User: The target is a Ner winged helix-turn-helix DNA-binding domain-containing protein. The site mixes exposed hydrophobic side chains with arginines, lysines and open loop backbone. How does an antibody Fv cover the greasy part while satisfying the polar groups around it?

Target: MTRKEDPRADWHPEIIKAEIHKRGLSFRALSIQAGYSKDSLKSVLRTPCKPYQQIVADALGVAPETIWPSRYQTESYIQKAS

Starting Fv: VH: QVQLVQSGAEVKKPGSSVKVSCKASGGTSSLGDISWVRQAPGQGLEWMGWIRPKEGKTNYAQKFQGRVIITADESSNTAYMELNSLKSEDTAVYYCAKLKYDFPRLGYFYPEELKIIWGQGTMVTVSS VL: DIVLTQTPLSLPVSLGDQASISCRSSQSLLDDDGETYLHWYLQKPGQSPKLLIYKVSNRASGVPDRFSGSGSGTDFTLKISRVEAEDLGVYFCSQWDGDDPATFGAGTKLELK

Predicted complex (target, then binder):
């Protein structure tokens, strides 16, 4: 079950972790470099936070909408649904 | 290439205060966390505290709680350490320091590199 | 509180000798992320400390390969395979993760016999 098989689904937390580690990175290093406490960026694995999501997405070289499509629903989409 | 440049040496009387500045240059667009560490003559290094400007937080070593005030001005990329009620045993070189990570190539298989950047030190002499 | 104990406090050597410096922690330095934030510095007279080794065994940029670090848990070692004149000074260990309070060892003075 990977994000590659359903691009509309959010990436699983374990896939996000693996992609970070594969690049020789860590959430701790990214958190500290961004000026936060050592564990701050890990919170995006369970909790929406667009600024943190952008930092993680930049580190992975993809758009944050690709990693978390469910967190980036547009206002126009919402208006169409209602 | 981050550099930390500190204010000049000071001579102070017991009971007075000192405020040392630490300006960051040549690095990122934000100051980031800044730690303060002192070294008395012929002695080891002693952590005093840090400021995290992005979250408006400070953390002080218990020994200095109530005497130290660490502040930052993000617009000038400068941190300050003020030590009050000076005593002769406060005679030391005061350093600002920054622990940071460098990522040689974002999104590639290159290990993150940890760096610890020290200011040049500020000698504070407390003499009666 | 973490206490770092360095031995020896003074290490007299001849140029070309191997040198070995110990840093022992009062508690394990293995962090909950699986990393160990134990670092080594050289401080020359009148200068600020200069990072040599970060996270136990990683040489900082520009540090010669005659410097190596090792250890785990509570016991850590810095080795210099062939001491040169530029290596003389005071060596410190520290634990420092960038967030929690840092702790420093008392230092080891590497000096000529």
């Amino acid at each position: 079950m990977t994000r590659k098989e359903d691009p509309r689904a959010d990436w699983h937390p374990e896939i996000i972790k693996a992609e970070i580690h594969k690049r020789g990175l860590s959430f701790r290093a990214l958190s500290i470099q961004a000026g936060y406490s050592k564990d701050s960026l890990k919170s995006v694995l369970r909790t929406p936070c667009k600024p943190y999501q952008q930092i993680v997405a930049d580190a992975l070289g993809v758009a944050p909408e690709t990693i978390w499509p469910s967190r980036y629903q547009t206002e126009s989409y919402i208006q169409k649904a209602s | 290439q981050v550099q930390l440049v500190q204010s000049g040496a000071e001579v102070k009387k017991p009971g007075s205060s000192v405020k040392v500045s630490c300006k960051a240059s040549g690095g990122t667009s934000s100051l980031g966390d800044i730690s303060w560490v002192r070294q008395a003559p012929g002695q080891g290094l002693e952590w005093m505290g840090w400021i995290r400007p992005k979250e408006g937080k400070t953390n002080y070593a218990q020994k200095f709680q109530g005497r130290v005030i660490i502040t930052a001005d993000e617009s000038s990329n400068t941190a300050y350490m003020e030590l009050n009620s000076l005593k002769s045993e406060d005679t030391a070189v005061y350093y600002c320091a920054k622990l940071k990570y460098d990522f040689p190539r974002l999104g590639y298989f290159y290990p993150e590199e940890l760096k610890i950047i020290w200011g040049q030190g500020t000698m504070v002499t407390v003499s009666s | 509180d973490i206490v770092l104990t360095q031995t020896p406090l003074s290490l007299p050597v001849s140029l070309g000798d191997q040198a070995s410096i110990s840093c022992r922690s009062s508690q394990s330095l293995l962090d909950d992320d699986g990393e160990t934030y134990l670092h080594w510095y050289l401080q020359k007279p009148g200068q600020s400390p200069k990072l040599l080794i970060y996270k136990v065994s990683n040489r900082a940029s520009g540090v010669p390969d005659r410097f190596s670090g090792s250890g785990s848990g509570t016991d850590f070692t810095l080795k210099i395979s062939r001491v040169e004149a530029e290596d003389l000074g005071v060596y410190f260990c520290s634990q420092w993760d960038g967030d929690d309070p840092a702790t420093f060892g008392a230092g080891t003075k590497l000096e000529l016999k």

Expert: The starting design divides the job. CDR-H3 covers target L25, A29, L30 and I32, CDR-H2 meets the loop around target Y36, and VL aspartates pair with target R28 and K38. All structures and outcomes here are computed by comparing modelled interfaces, not measured. Numbering is sequential along each chain; binder residues carry VH or VL, and the rest are the target's.

User: Assume VH F109L is introduced. Is binding predicted to drop?

Expert: Yes, it is predicted to drop sharply. This CDR-H3 phenylalanine rests against target R23, and with leucine the complex has no reliable pose. A flat ring can lie along an arginine in a way a branched side chain cannot, which may be the difference.

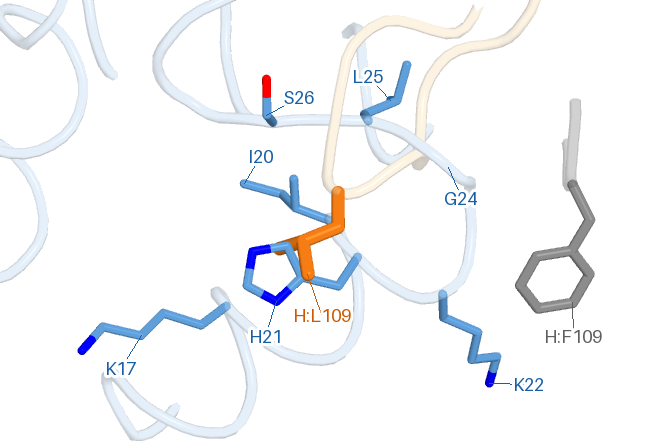
VH F109L overlaid on the earlier pose near target K22 and G24, with the old side chain gray, the new one orange and target residues blue. Dashes in these pictures mark polar contacts in a single prediction; a bond that most other predictions lack is treated as absent in the text.

User: Does VH F109M make the binder stickier?

Expert: No, it is predicted to be less sticky. Again the R23 contact gives way to an uncertain pose. Methionine costs less than leucine, but hydrophobicity alone seems insufficient here.

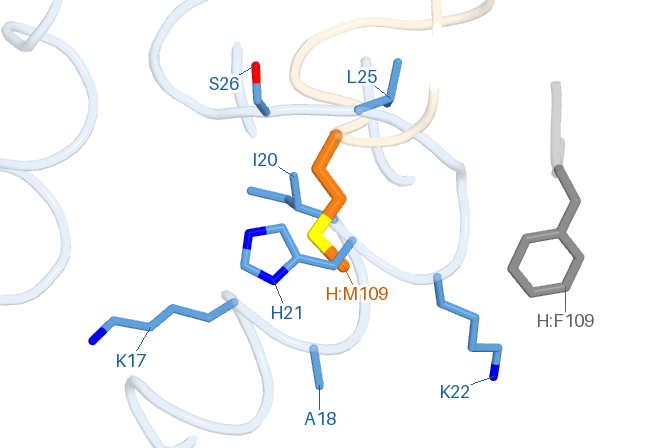
VH F109M overlaid on the earlier pose near target H21, K22 and L25.

User: In what direction, if any, does VH L106M move binding?

Expert: Predicted binding stays about where it is. This CDR-H3 leucine has no lasting target contact. Methionine reaches target A59, apparently to little effect, so the starting design stays.

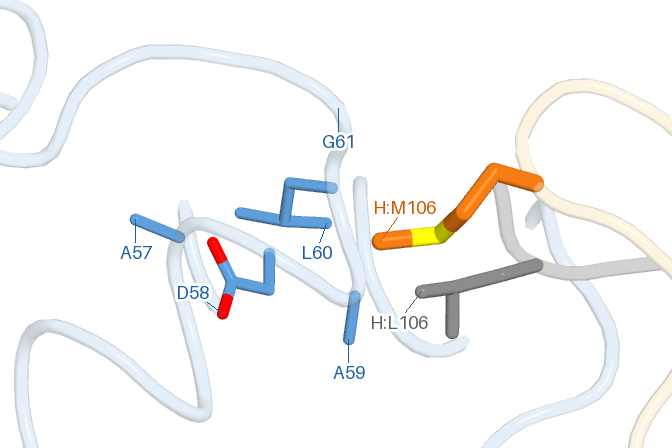
VH L106M beside target D58, A59 and L60.

User: Does VH S30H + VL Y37W help or hurt?

Expert: It is predicted to help, and this mutant becomes the best design so far. In CDR-H1, where serine had no steady partner, histidine hydrogen-bonds to the target Q33 backbone and touches A34. In CDR-L1, the larger ring trades target R28 for I32 and K38. Nearby salt bridges rearrange: VL E35 replaces VL D32 at R28, and VL D33 gains K42, though it also nears the like-charged D39. Either swap, or both, could supply the gain.

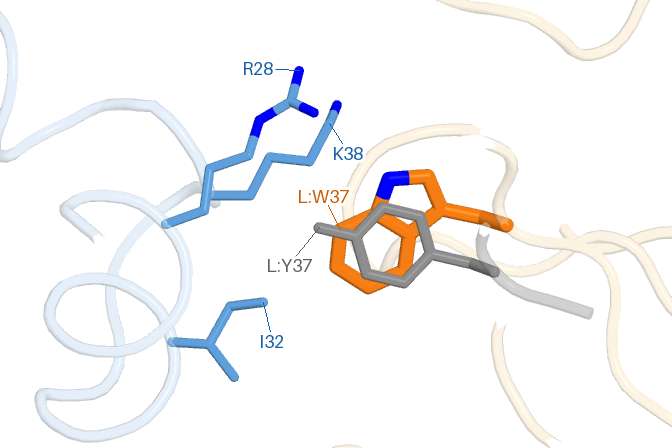
VL Y37W among target R28, I32 and K38.

User: VH K54T + VH F109G: good idea or bad idea for binding?

Expert: Bad idea; predicted binding falls steeply. The CDR-H2 lysine lay against target G35 and Y36, and the phenylalanine against K22 and R23. The mutant cannot be placed with confidence. Losing the ring is a plausible cause, but threonine's share is unknown.

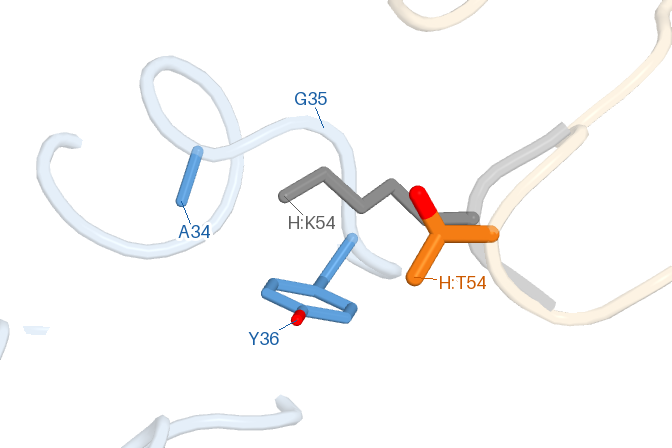
VH K54T overlaid on the earlier pose beside target A34, G35 and Y36.

User: Suppose VH F109L goes into the best design so far. Is binding predicted to drop?

Expert: Yes, a large drop is predicted here too. Leucine gives up target K22 and R23 and only grazes G24. The binder shifts, gaining CDR-H2 hydrogen bonds but pulling VH Y101 off A29 and VH F103 off L25. The phenylalanine may therefore help seat the whole loop.

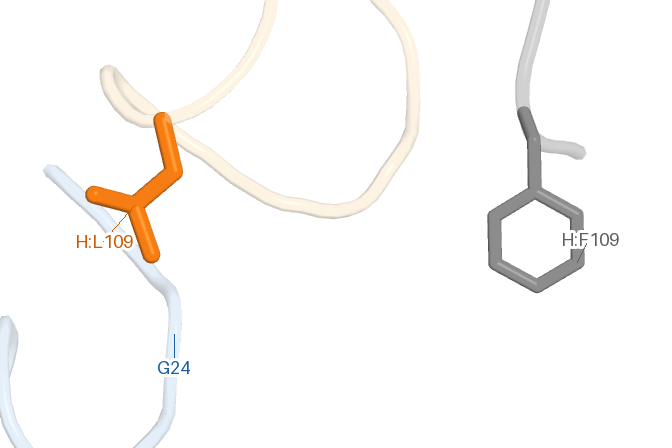
VH F109L near target G24, with the old binder overlaid on the new pose.

User: Does VL W37Y + VL P101D make it stickier?

Expert: No, it is modelled as less sticky. Tyrosine leaves target I32 and K38 to hydrogen-bond with R28, and VL D33 loses its bridge to K42. VL position 101, in CDR-L3, has no steady contact either way. This hints that tryptophan is useful, although replacing proline could also disturb its loop.

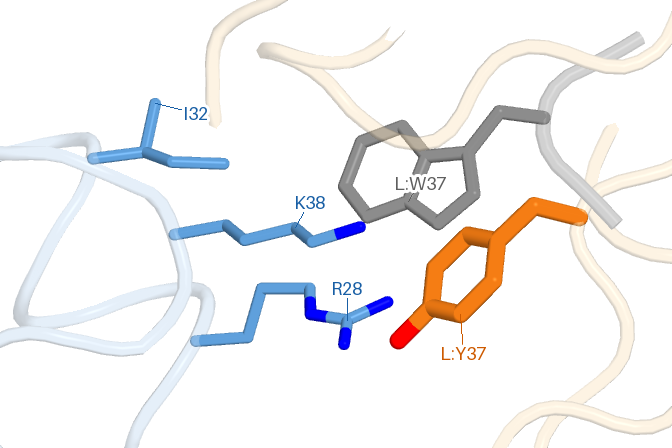
VL W37Y among target R28, I32 and K38.

User: Which way does VH L99F + VH F109W move binding?

Expert: Far downward, in the prediction. The leucine only brushed target I32, while the phenylalanine covered K22 and R23. With both CDR-H3 residues enlarged, no dependable pose emerges. Crowding is possible, but neither swap can be blamed separately.

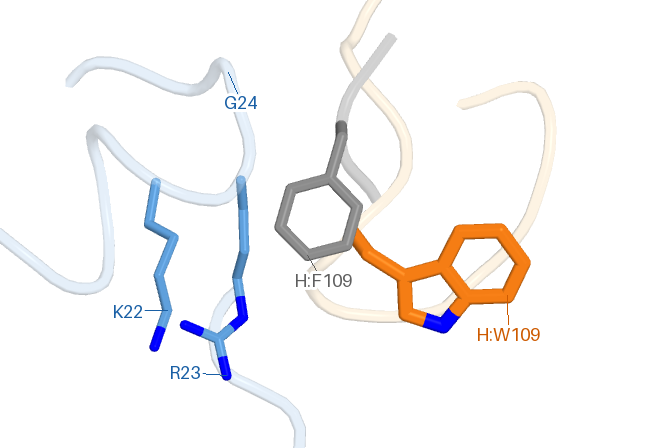
VH F109W beside target K22, R23 and G24.

User: Does VL D97E help or hurt?

Expert: It is predicted to hurt badly. This CDR-L3 aspartate forms a salt bridge with target K38, and the mutant has no trustworthy pose. Glutamate keeps the charge and adds one methylene, so reach seems to matter here.

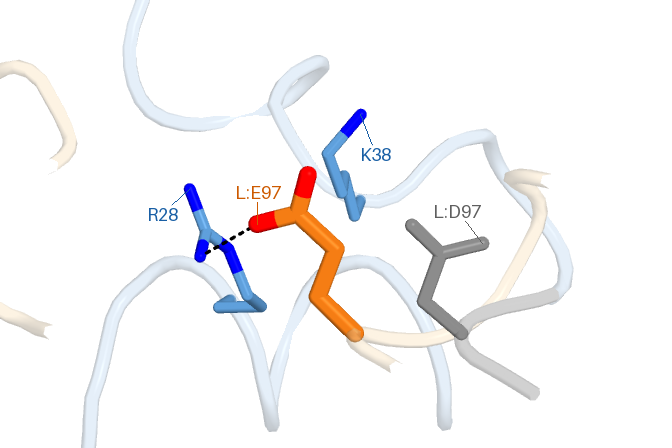
VL D97E near target R28 and K38.

User: Is VH R52D a good or bad idea?

Expert: A bad one, with a large predicted loss. The CDR-H2 arginine lies along target Y36 and S37, and with aspartate the docking becomes uncertain. Shortening the side chain and reversing its charge could both contribute.

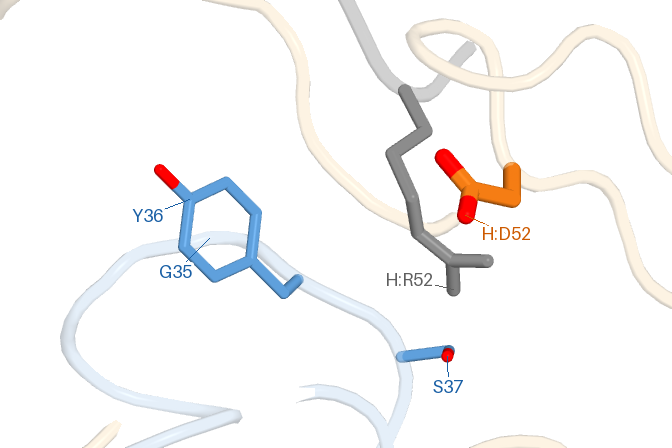
VH R52D beside target G35, Y36 and S37.

User: Assume VH D33Y + VH F103S is introduced. Is binding expected to drop?

Expert: Yes, it is expected to drop a long way. In CDR-H1, tyrosine turns a marginal contact into packing against target I32, G35 and Y36, plus a backbone hydrogen bond. In CDR-H3, however, serine abandons L25, A29, L30 and Q33. Uncovering that largely hydrophobic patch probably outweighs the new contacts, though the swaps are not tested apart.

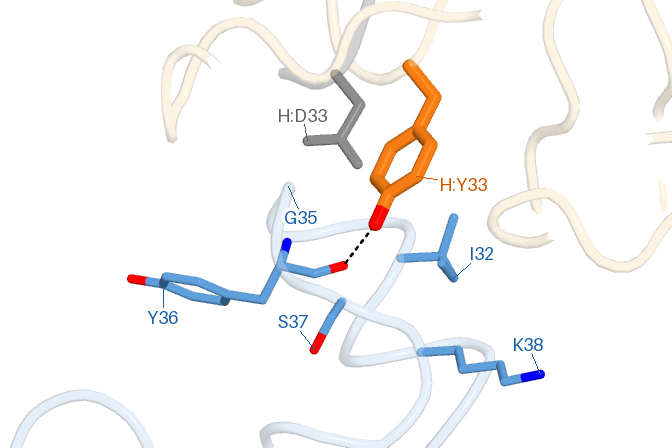
VH D33Y beside target I32, G35 and Y36.

User: Does VH P111K make the binder stickier?

Expert: Yes, it is predicted to be stickier, and becomes the best design so far. The CDR-H3 proline skimmed target G24, and lysine has no steady partner, so its own contacts don't explain the gain. The pose shifts, with VH K54 bonding to the A34 backbone and VH Y101 reaching Q33, while some other contacts lapse. Removing proline's constraint may let the loop settle differently.

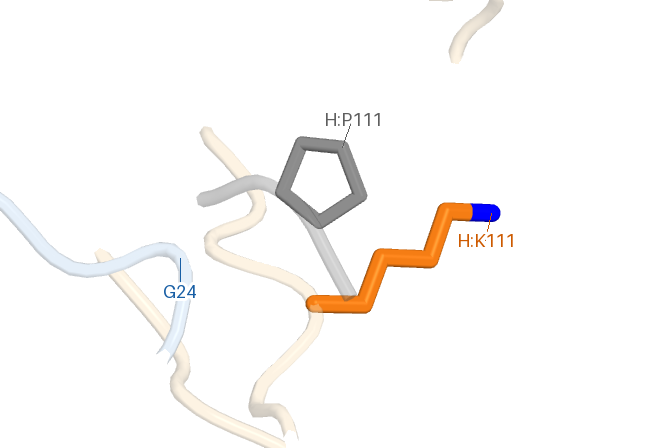
VH P111K near target G24.

User: In what direction does VL D100W move binding?

Expert: Steeply downward, as modelled. This CDR-L3 aspartate now bridges both target R28 and K38. Tryptophan holds neither, and the binder shifts. A bulky neutral ring seems a poor substitute between these positive charges.

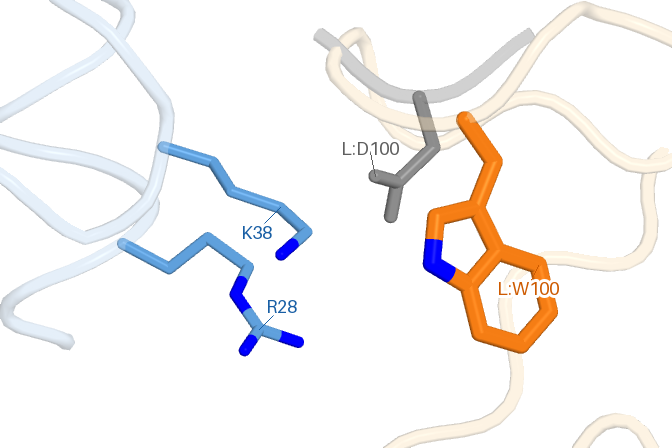
VL D100W near target R28 and K38.

User: Does VH E112D + VL D97E help or hurt?

Expert: It hurts predicted binding greatly. The CDR-H3 glutamate hydrogen-bonds to the side chain and backbone of target S26, whereas the shorter aspartate just brushes G24. The lengthened VL residue exchanges its current salt bridge to R28 for contact with I32. Both charges are preserved, which points to geometry, though the loss cannot be divided between the swaps.

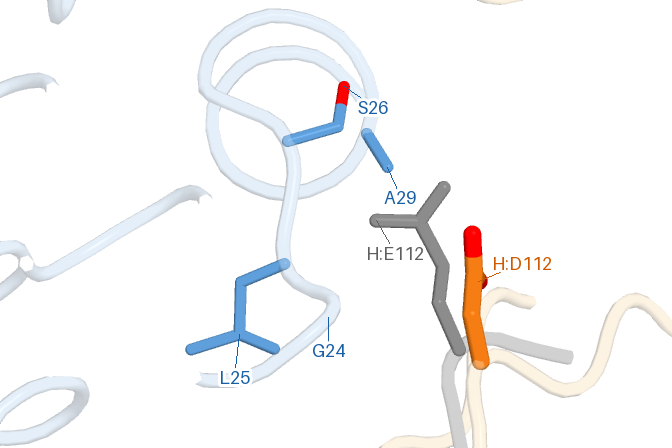
VH E112D near target G24, S26 and A29.

User: VL D100N: good idea or bad idea?

Expert: Bad idea; computed binding falls heavily. Asparagine loses the bridges to target R28 and K38 and scarcely reaches the lysine. It is nearly aspartate's size, so lost charge is the likeliest explanation for both this and the tryptophan mutant.

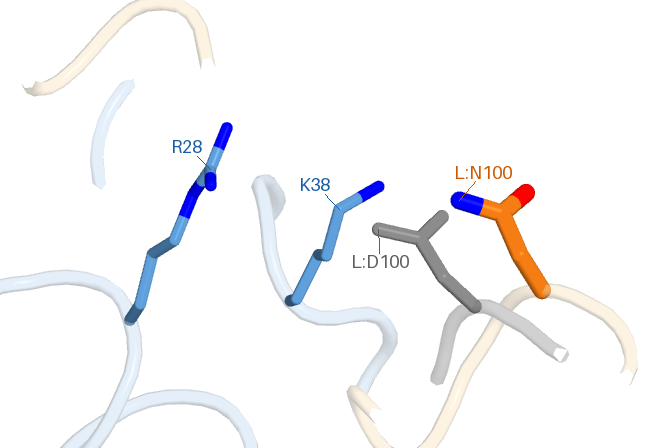
VL D100N near target R28 and K38.

User: Suppose VH D33N is introduced. Is binding predicted to drop?

Expert: No, it is predicted to rise, making this the best design so far. Aspartate only grazed target I32 and G35. Asparagine settles against G35 and hydrogen-bonds to the Y36 backbone, while VH H30 regains its bond to Q33. A neutral amide may sit more comfortably than a negative charge beside backbone carbonyls.

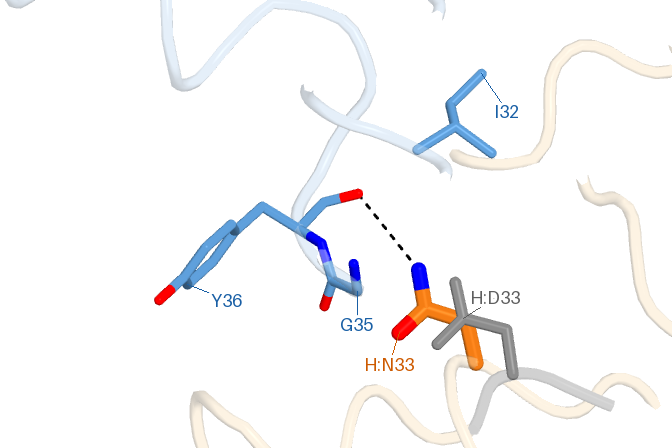
VH D33N beside target I32, G35 and Y36.

User: Does VH Y101M make it stickier?

Expert: No, it is predicted to be far less sticky. Methionine keeps tyrosine's contacts with target A29 and I32 and adds Q33, so local contacts don't explain the loss. Elsewhere, VH H30 and VH N33 lose their hydrogen bonds to the target backbone, suggesting that the rigid CDR-H3 ring helps position its neighbours.

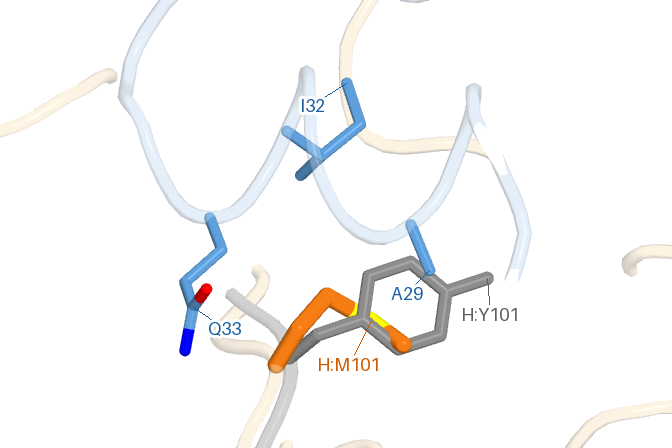
VH Y101M against target A29, I32 and Q33.

User: Which way, if any, does VH N33Q move binding?

Expert: Neither way; predicted binding holds about level, and asparagine stays. Glutamine loses the bond to target Y36 and hardly meets G35, while VH E55 gains hydrogen bonds to the S37 backbone and S40. Those may compensate, or shedding the original negative charge may matter more than that particular bond.

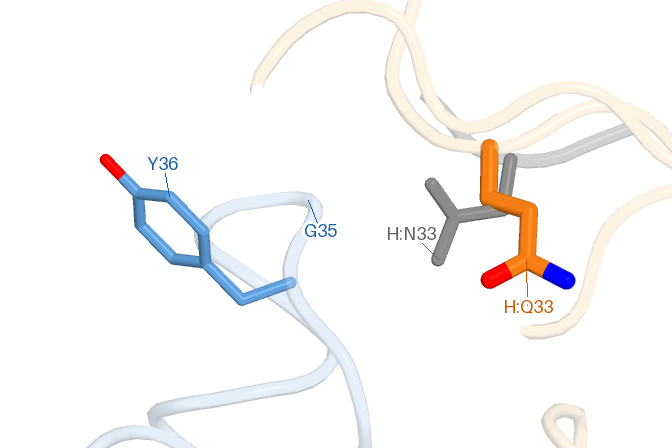
VH N33Q near target G35 and Y36.

User: Which design comes out best, and what does this target want?

Expert: The best carries VH S30H + VH D33N + VH P111K + VL Y37W. It has a confidently modelled interface and is predicted to bind far better than the start.

Final Fv: VH: QVQLVQSGAEVKKPGSSVKVSCKASGGTSHLGNISWVRQAPGQGLEWMGWIRPKEGKTNYAQKFQGRVIITADESSNTAYMELNSLKSEDTAVYYCAKLKYDFPRLGYFYKEELKIIWGQGTMVTVSS VL: DIVLTQTPLSLPVSLGDQASISCRSSQSLLDDDGETWLHWYLQKPGQSPKLLIYKVSNRASGVPDRFSGSGSGTDFTLKISRVEAEDLGVYFCSQWDGDDPATFGAGTKLELK

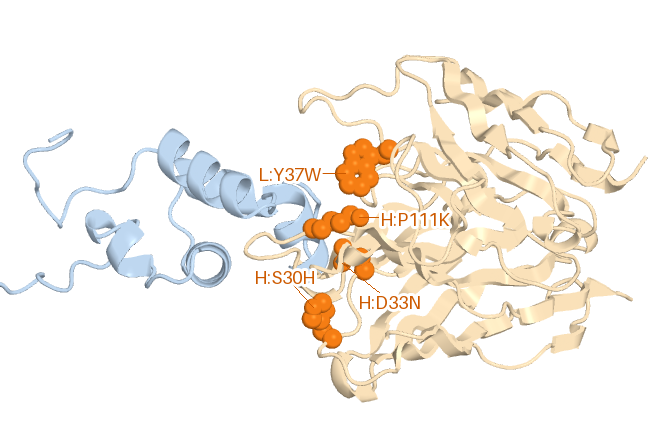
The final complex, with the target pale blue, the binder pale orange and side chains that differ from the start as orange spheres.

The predictions favor an aromatic CDR-H3: VH Y101 on target A29 and I32, VH F109 against K22 and R23, and probably VH F103 over the patch around L25 and L30. VH E112 appears to need its full length to reach S26. Along target Q33 to S37, they favor keeping VH R52 and placing a neutral amide at VH 33. Lysine is preferred to proline at VH 111, while VH H30 and VL W37 are supported as a pair.

Around target R28 and K38, they favor acidic VL loops, especially aspartate at VL 97 and VL 100, although the latter's salt bridges do not persist in the final model. Avoid exchanging the contacting rings for aliphatic side chains, neutralizing VL D100, or treating aspartate and glutamate as interchangeable.